Client: Which surface does this minibinder cover? The target is a response regulator receiver domain-containing protein from Acidobacteriota.

The target sequence is: MSEIAATAPSKPRVLVADDEQVIANTLAIILNQAGFEARAVYSGEKAIECLDSFQPNMLISDVIMTGMTGIEAAIATRAKMPNCKILLFSGQAATADLLEKARALGHEFEILAKPVHPTDLLAKLRS

The starting binder, 78 residues long, is: QSPLELMAQYIEKLKKYIAEEERENKDKNDKELIDIKAGYLKLKRMAAVVKDAGQLPLLADFNYNYQKVLQYRKRMAQ

In silico complex, binder last:
Amino acid sequence: MSEIAATAPSKPRVLVADDEQVIANTLAIILNQAGFEARAVYSGEKAIECLDSFQPNMLISDVIMTGMTGIEAAIATRAKMPNCKILLFSGQAATADLLEKARALGHEFEILAKPVHPTDLLAKLRS
Amino acid sequence: QSPLELMAQYIEKLKKYIAEEERENKDKNDKELIDIKAGYLKLKRMAAVVKDAGQLPLLADFNYNYQKVLQYRKRMAQ
């Protein structure tokens, strides 16, 4: 007997972009165990490519990546998915110029200074 | 691949990075590198007593220590 199942609340979907695969992979595993639906990608280009299929509620991205920066990926994500929450991970290296250029284009982002303990990240995502 | 095998791979990679930085570091009293090594040794002790692979606290501590060594490596390369 086929029944139309009631739609349950879905887990929040989190896209994790970091070209350091161990960081992206372990963070996605942590998020999946903590009640999120997380997917790791290893470039800004791949993050943009999977927006339609994954439909993330949140993007967590490193700022400095090979190729497209996390700021560029965040701007593109916001243009396509204006309700997607965006968090950028920044080392202390030379990201200020990139953030200033984004601000000049009208984009400000929440920045987390690396290293970020995943327990603290989870608390932030839940708040 | 099992969560235990994956964690063992990742811990080994962390060890490799620390060993590389030790070989290249001329300052034997580099306190940041000493702290990173202490974090690794603590993580290794935790992993030795944890029976269930992929436990969230162990994986979170690994991720944090791995971030620290990557940031250290980036600073030393500049």
């Amino acid at each position: 007997m086929s029944e139309i199942a009631a739609t349950a609340p879905s887990k929040p979907r989190v896209l994790v972009a970091d070209d350091e695969q161990v960081i992206a992979n372990t963070l996605a595993i942590i998020l999946n165990q903590a009640g999120f639906e997380a997917r790791a990608v290893y470039s800004g280009e791949k993050a943009i490519e999977c927006l339609d299929s994954f439909q993330p509620n949140m993007l967590i991205s490193d700022v400095i990546m090979t190729g497209m920066t996390g700021i560029e990926a965040a701007i593109a994500t916001r243009a396509k998915m204006p309700n997607c929450k965006i968090l950028l991970f920044s080392g202390q290296a030379a990201t200020a110029d990139l953030l200033e250029k984004a601000r000049a284009l009208g984009h400000e982002f929440e920045i987390l200074a690396k290293p970020v303990h995943p327990t603290d990240l989870l608390a932030k995502l839940r708040s | 691949q099992s969560p235990l095998e994956l964690m063992a791979q990742y811990i080994e990679k962390l060890k490799k990075y620390i060993a590389e930085e030790e070989r290249e570091n001329k300052d034997k009293n580099d306190k940041e590198l000493i702290d990173i090594k202490a974090g690794y040794l603590k993580l290794k002790r935790m992993a030795a007593v944890v029976k269930d692979a992929g436990q969230l606290p162990l994986l979170a501590d690994f991720n944090y220590n791995y971030q620290k060594v990557l940031q250290y490596r980036k600073r030393m390369a500049q």

Consultant: It covers a largely hydrophobic helical face bearing target Val22, Ile23, Thr26, Ile29 and Ile30, and the neighbouring stretch from Lys114 to Pro118, mainly using its own third helix. All structures and binding outcomes here are computed, and none rests on an experiment.

Client: What does mutating binder Leu56 to His do?

Consultant: The modelled interaction gets weaker. Leucine, on the third helix, rests against target Ile30; histidine keeps that contact and also reaches Leu122. Both partners are hydrophobic, so a polar ring probably suits them less well.

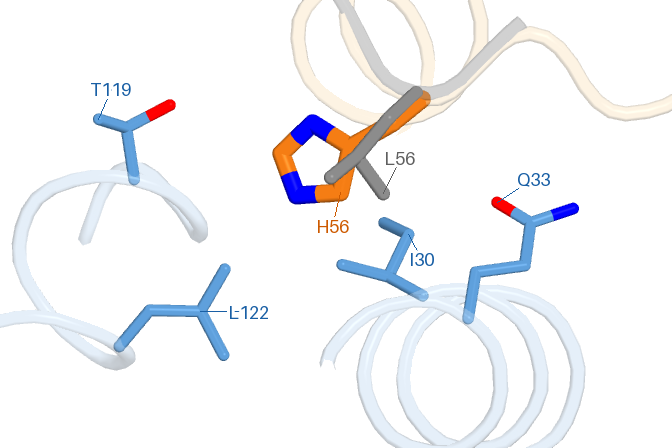
Leu56 to His, with the old side chain gray, the new one orange, and target Ile30, Gln33, Thr119 and Leu122 blue. Dashes in these pictures mark polar contacts in a single prediction; the text counts only contacts that most of the models share.

Client: And Leu70 to Phe, further along that helix?

Consultant: A predicted loss. Leucine touches target Glu20 and Ile23, while phenylalanine keeps only Glu20, and binder Phe62 leaves target Val22. The ring may fit poorly, and new contacts, including salt bridges from binder Lys74 to target Asp19 and Asp62, do not compensate.

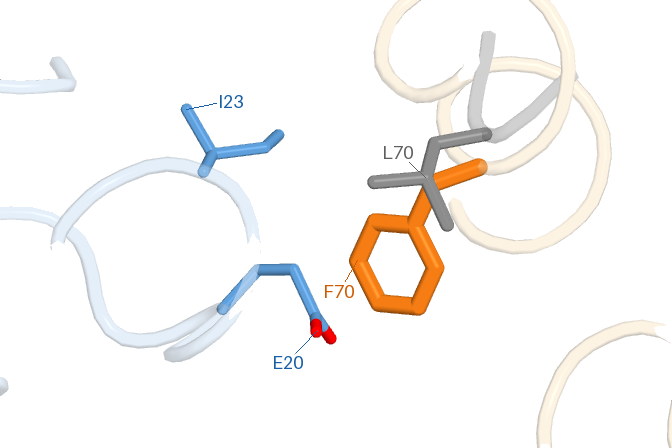
Leu70 to Phe, beside target Glu20 and Ile23.

Client: What about binder Lys74 to Val?

Consultant: It is predicted to be deleterious. Neither residue touches the target steadily, so the effect looks indirect: binder Phe62 loses target Val22 and Thr26, although binder Leu6 gains target Asn25.

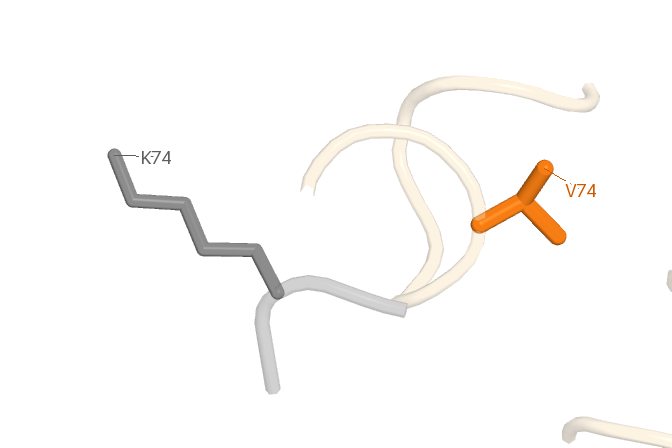
Lys74 to Val, with the old binder laid onto the new pose and no target residue close enough to draw.

Client: Suppose a mutant combines Lys13 to Leu with Gln67 to Ser.

Consultant: The pair is predicted to be neutral. Position 13, on the first helix, only grazes target Val22 either way. Gln67 lies against target Pro115 and hydrogen-bonds to the Val116 backbone, whereas the shorter serine just brushes Ile23 and Pro115. The contacts do not explain why that is tolerated, and neither mutation is kept.

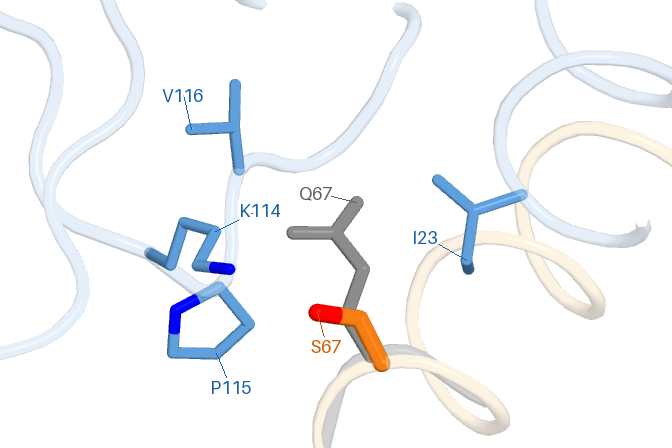
Gln67 to Ser, with target Ile23, Lys114, Pro115 and Val116.

Client: How does binder Phe62 to Arg fare?

Consultant: The modelled interaction gets much weaker. Phenylalanine covers target Val22 and Thr26 from the middle of the third helix. The mutant cannot be placed reliably, but a charged group is plausibly a poor substitute for a ring lying over methyl groups.

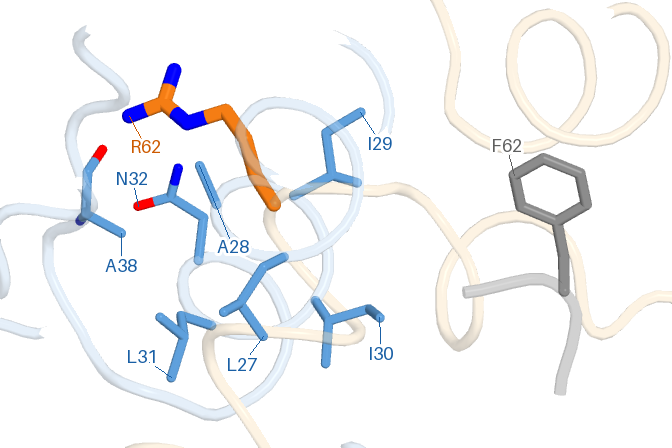
Phe62 to Arg, laid onto the earlier design's pose, with target residues including Leu27, Ile29 and Ile30.

Client: And Leu59 to Tyr together with Tyr66 to Arg?

Consultant: That brings a predicted loss. At binder position 59, tyrosine retains target Ile29 and Ile30 but drops Thr26. Arg66 still meets target Val22 and Ile23, now placing a charge beside hydrophobic side chains. Either mutation could be responsible.

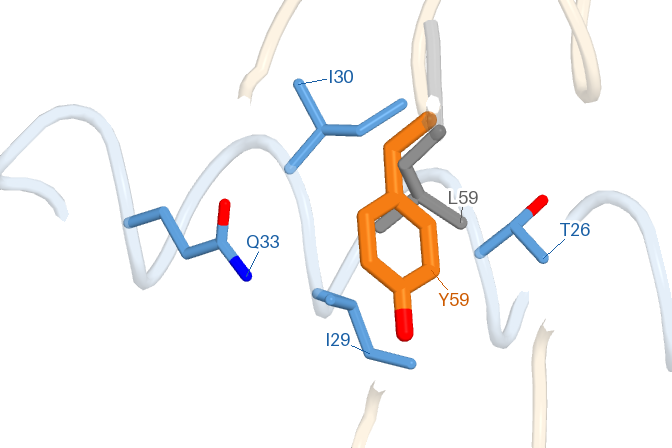
Leu59 to Tyr, with target Thr26, Ile29, Ile30 and Gln33.

Client: What happens with Tyr17 to Asn plus Gln71 to Glu?

Consultant: The modelled interaction gets stronger, making this the best design so far. Binder Gln71 already leans on target Lys114; glutamate, similar in length but negatively charged, adds a salt bridge. Binder Leu56 also gains target Gln33. Position 17 has no stable contact either way, so the bridge is an attractive explanation, though the mutations are not separated. Both carry forward.

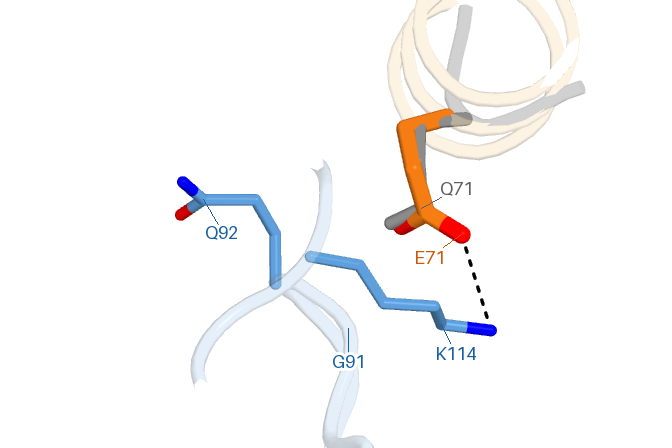
Gln71 to Glu, with target Gly91, Gln92 and Lys114.

Client: On that background, what does binder Lys15 to Glu do?

Consultant: It is predicted to be deleterious. This first-helix position has no lasting target contact with either charge, so the interface offers no explanation.

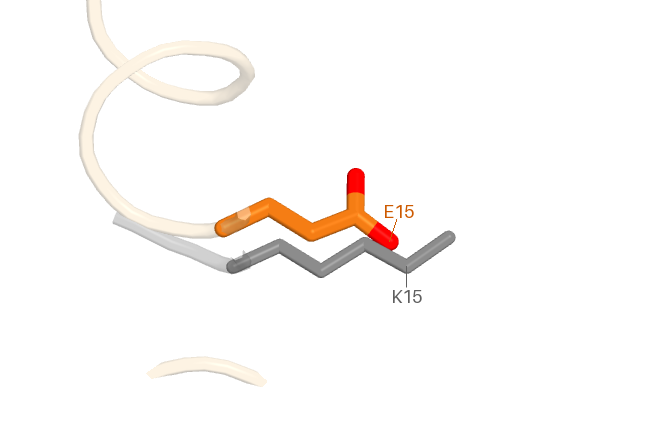
Lys15 to Glu, with no target residue near enough to draw.

Client: And binder Arg75 to Tyr?

Consultant: A large predicted loss. Neither residue, near the third helix's end, holds a target contact. Yet binder Tyr10, Leu56 and Phe62 lose target Thr26, Ala34 and Val22 respectively, suggesting a change in how the binder sits.

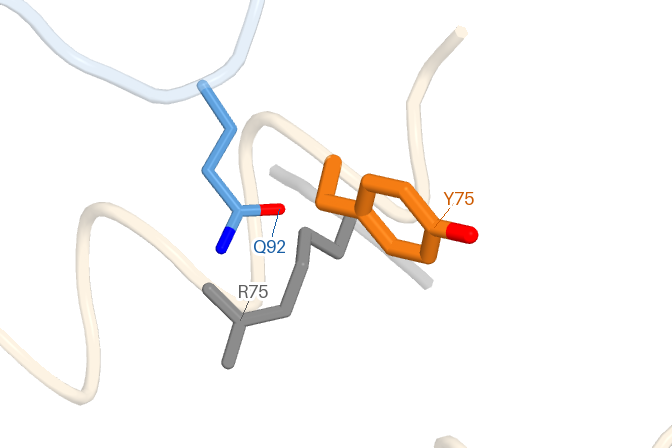
Arg75 to Tyr, near target Gln92.

Client: What about binder Glu71 to Thr?

Consultant: The modelled interaction becomes far weaker. Short, uncharged threonine loses both the packing and the salt bridge with target Lys114, and binder Leu56 leaves target Ala34. This single mutation supports the idea that glutamate's reach and charge matter.

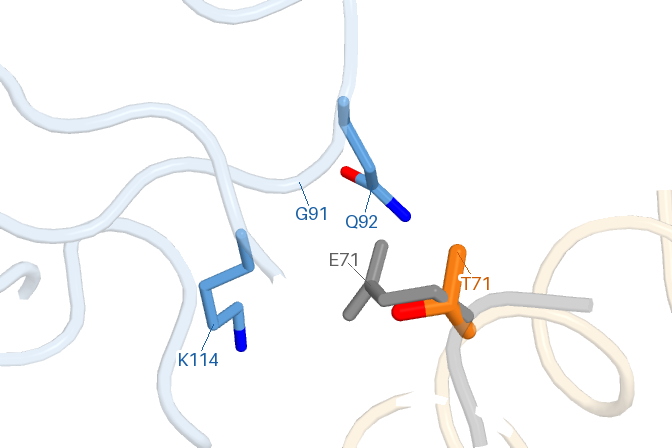
Glu71 to Thr, with target Gly91, Gln92 and Lys114.

Client: How about binder Ala60 to Ile?

Consultant: The prediction is essentially unchanged, and alanine stays. Isoleucine keeps target Pro118 and adds Ile30, while binder Tyr10 gains a hydrogen bond to target Asn25. However, binder Leu56 loses packing against target Gln33 and Ala34, and binder Asp61 loses its bond to His117. The changes may simply cancel.

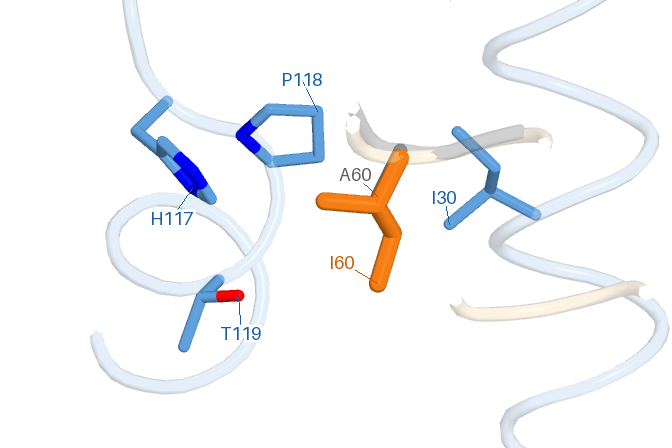
Ala60 to Ile, with target Ile30, His117, Pro118 and Thr119.

Client: And the binder's own Asn25 to Ala?

Consultant: It is predicted to be beneficial and joins the best design so far. The position lies in a loop, and neither side chain engages the target consistently, so the contacts leave this gain unexplained.

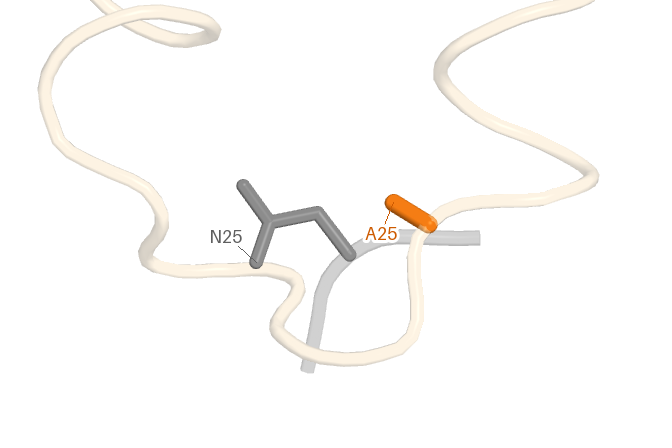
Binder Asn25 to Ala, with no target residue within drawing range.

Client: What does binder Asn63 to His do?

Consultant: It causes a large predicted loss. Asparagine hydrogen-bonds to target Thr26 and the Ile23 backbone while touching Pro118. Histidine keeps Thr26 and Pro118 and presses against Ile23, Leu27 and Ile30, but the backbone bond disappears. Binder Leu56 also loses contacts with target Gln33, Ala34 and Leu122. The ring probably crowds a site that suits a small amide.

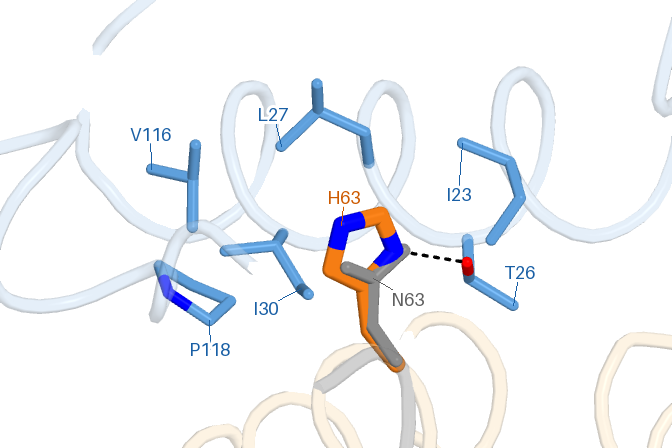
Asn63 to His, with target Ile23, Thr26, Leu27, Ile30 and Pro118.

Client: And binder Asp61 to Gln?

Consultant: That is predicted to be neutral and is not kept. Aspartate hydrogen-bonds to target His117, which glutamine hardly touches, so this bond appears dispensable.

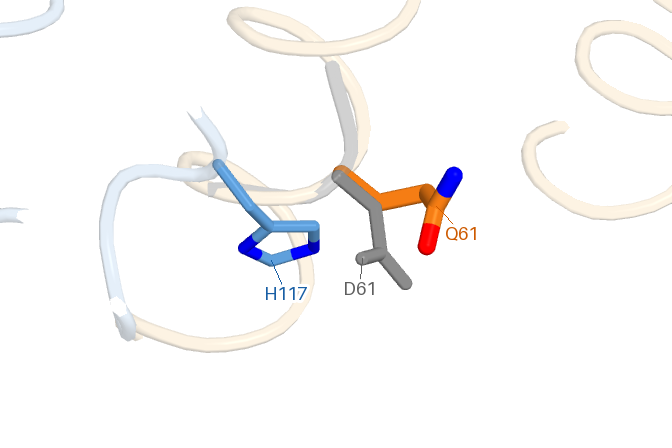
Asp61 to Gln, beside target His117.

Client: What about binder Gln67 to Arg?

Consultant: It is predicted to be strongly deleterious. Arginine forms salt bridges with target Asp18 and Asp62, but gives up the Val116 backbone bond and brings positive charge close to Lys114. The serine mutant also lacks that bond without a net penalty, so repulsion or bulk is the likelier cause.

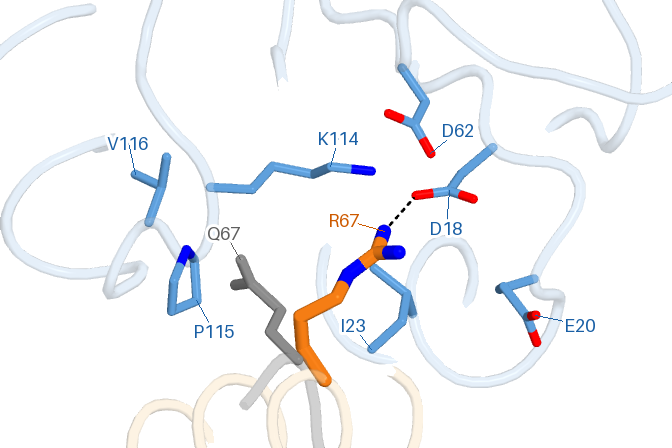
Gln67 to Arg, with target residues including Asp18, Asp62, Lys114 and Val116.

Client: And Leu56 to Ser with Gln67 to Ile?

Consultant: The modelled interaction gets much weaker, with no dependable binding pose. Serine removes the leucine that nestles among target Ile30, Gln33, Ala34 and Leu122, and isoleucine's side chain cannot hydrogen-bond to target Val116. Either or both could matter.

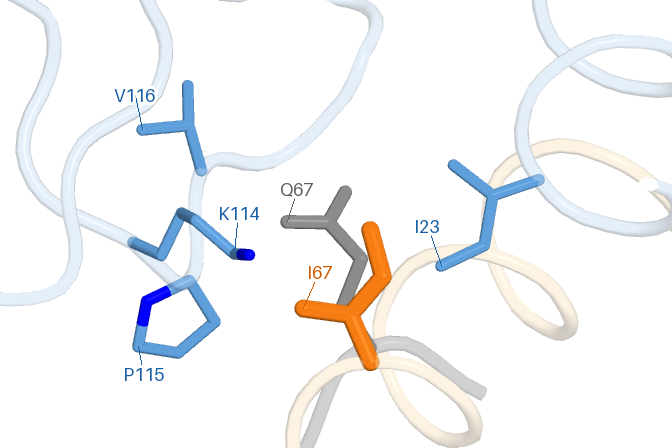
Gln67 to Ile, with target Ile23, Lys114, Pro115 and Val116.

Client: How does Gly54 to Thr fare alongside Tyr64 to Phe?

Consultant: The pair gives a predicted loss. Phenylalanine preserves tyrosine's contacts with target Pro115, Val116 and His117. Binder positions 54 and 56, however, both lose backbone hydrogen bonds to target Gln33. Branched threonine may disturb a geometry that glycine allows, though the missing tyrosine hydroxyl could also contribute.

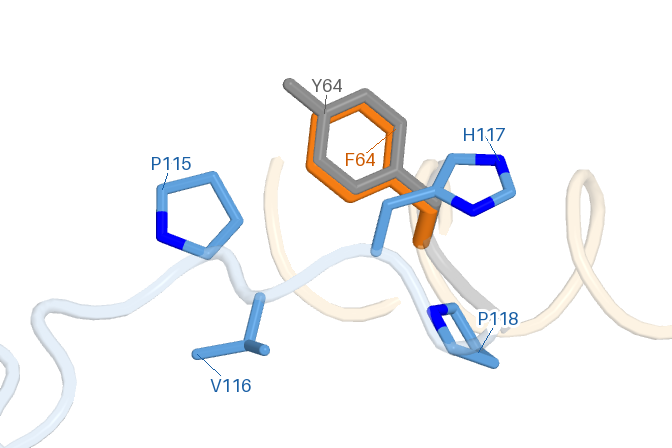
Tyr64 to Phe, with target Pro115, Val116, His117 and Pro118.

Client: What does binder Asp52 to Pro do?

Consultant: It yields a predicted gain and is kept. Neither residue contacts the target steadily, but on the first helix, binder Pro3 now meets target Gln33, and Leu6 meets Thr26 and Ile29. Meanwhile binder Lys13 leaves target Val22, and both backbone bonds to Gln33 vanish, so those are not essential. Proline may stiffen the start of the third helix and adjust the binder's seating.

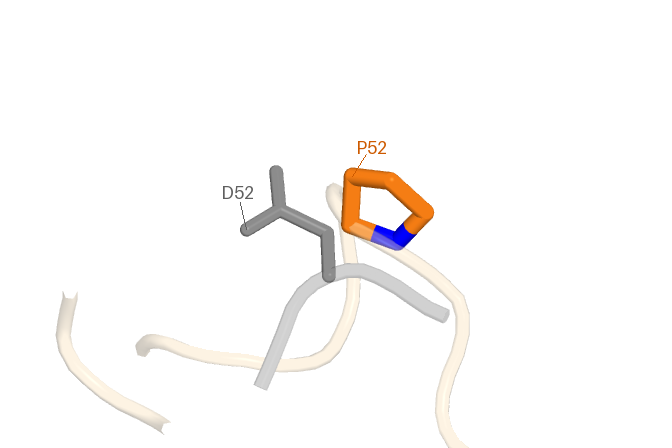
Asp52 to Pro, with no target residue close enough to show.

Client: Which design is best overall?

Consultant: The one carrying Tyr17 to Asn, Asn25 to Ala, Asp52 to Pro and Gln71 to Glu. Its interface is confidently predicted, and its modelled interaction is far stronger than the starting design's.

Its sequence is: QSPLELMAQYIEKLKKNIAEEEREAKDKNDKELIDIKAGYLKLKRMAAVVKPAGQLPLLADFNYNYQKVLEYRKRMAQ

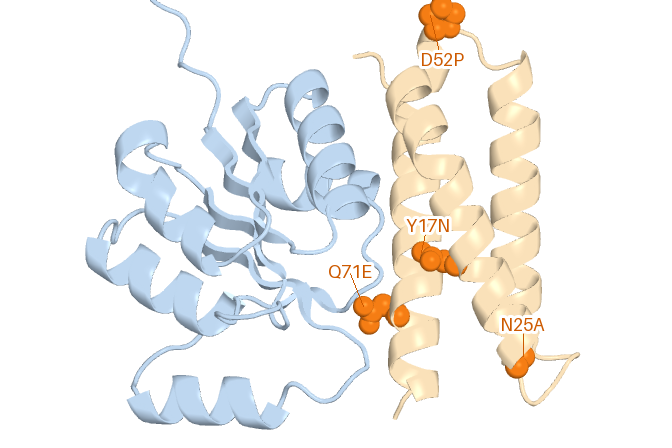
The final complex, with the target pale blue, the binder pale orange and side chains that differ from the start as orange spheres.

Client: So what does this target want from a binder?

Consultant: The predictions favor hydrophobic and aromatic side chains over the target helix from Val22 to Ile30: binder Leu56, Leu59, Phe62 and Tyr66, supported by Leu6 and Tyr10. Binder Tyr64 lays a ring across target Pro115 to His117, and leucine is preferred to phenylalanine at binder position 70.

Among polar contacts, they favor a small amide at binder position 63, bonding to target Thr26 and the Ile23 backbone, and glutamate at 71, facing target Lys114. Binder positions 60 and 61 tolerate some change, while Ala25 and Pro52 help without steady contact.

They disfavor histidine at binder positions 56 and 63, and arginine at 62 and 67. Replacing binder Lys15, Lys74 or Arg75 also calls for caution, since even residues with little direct contact can affect predicted binding.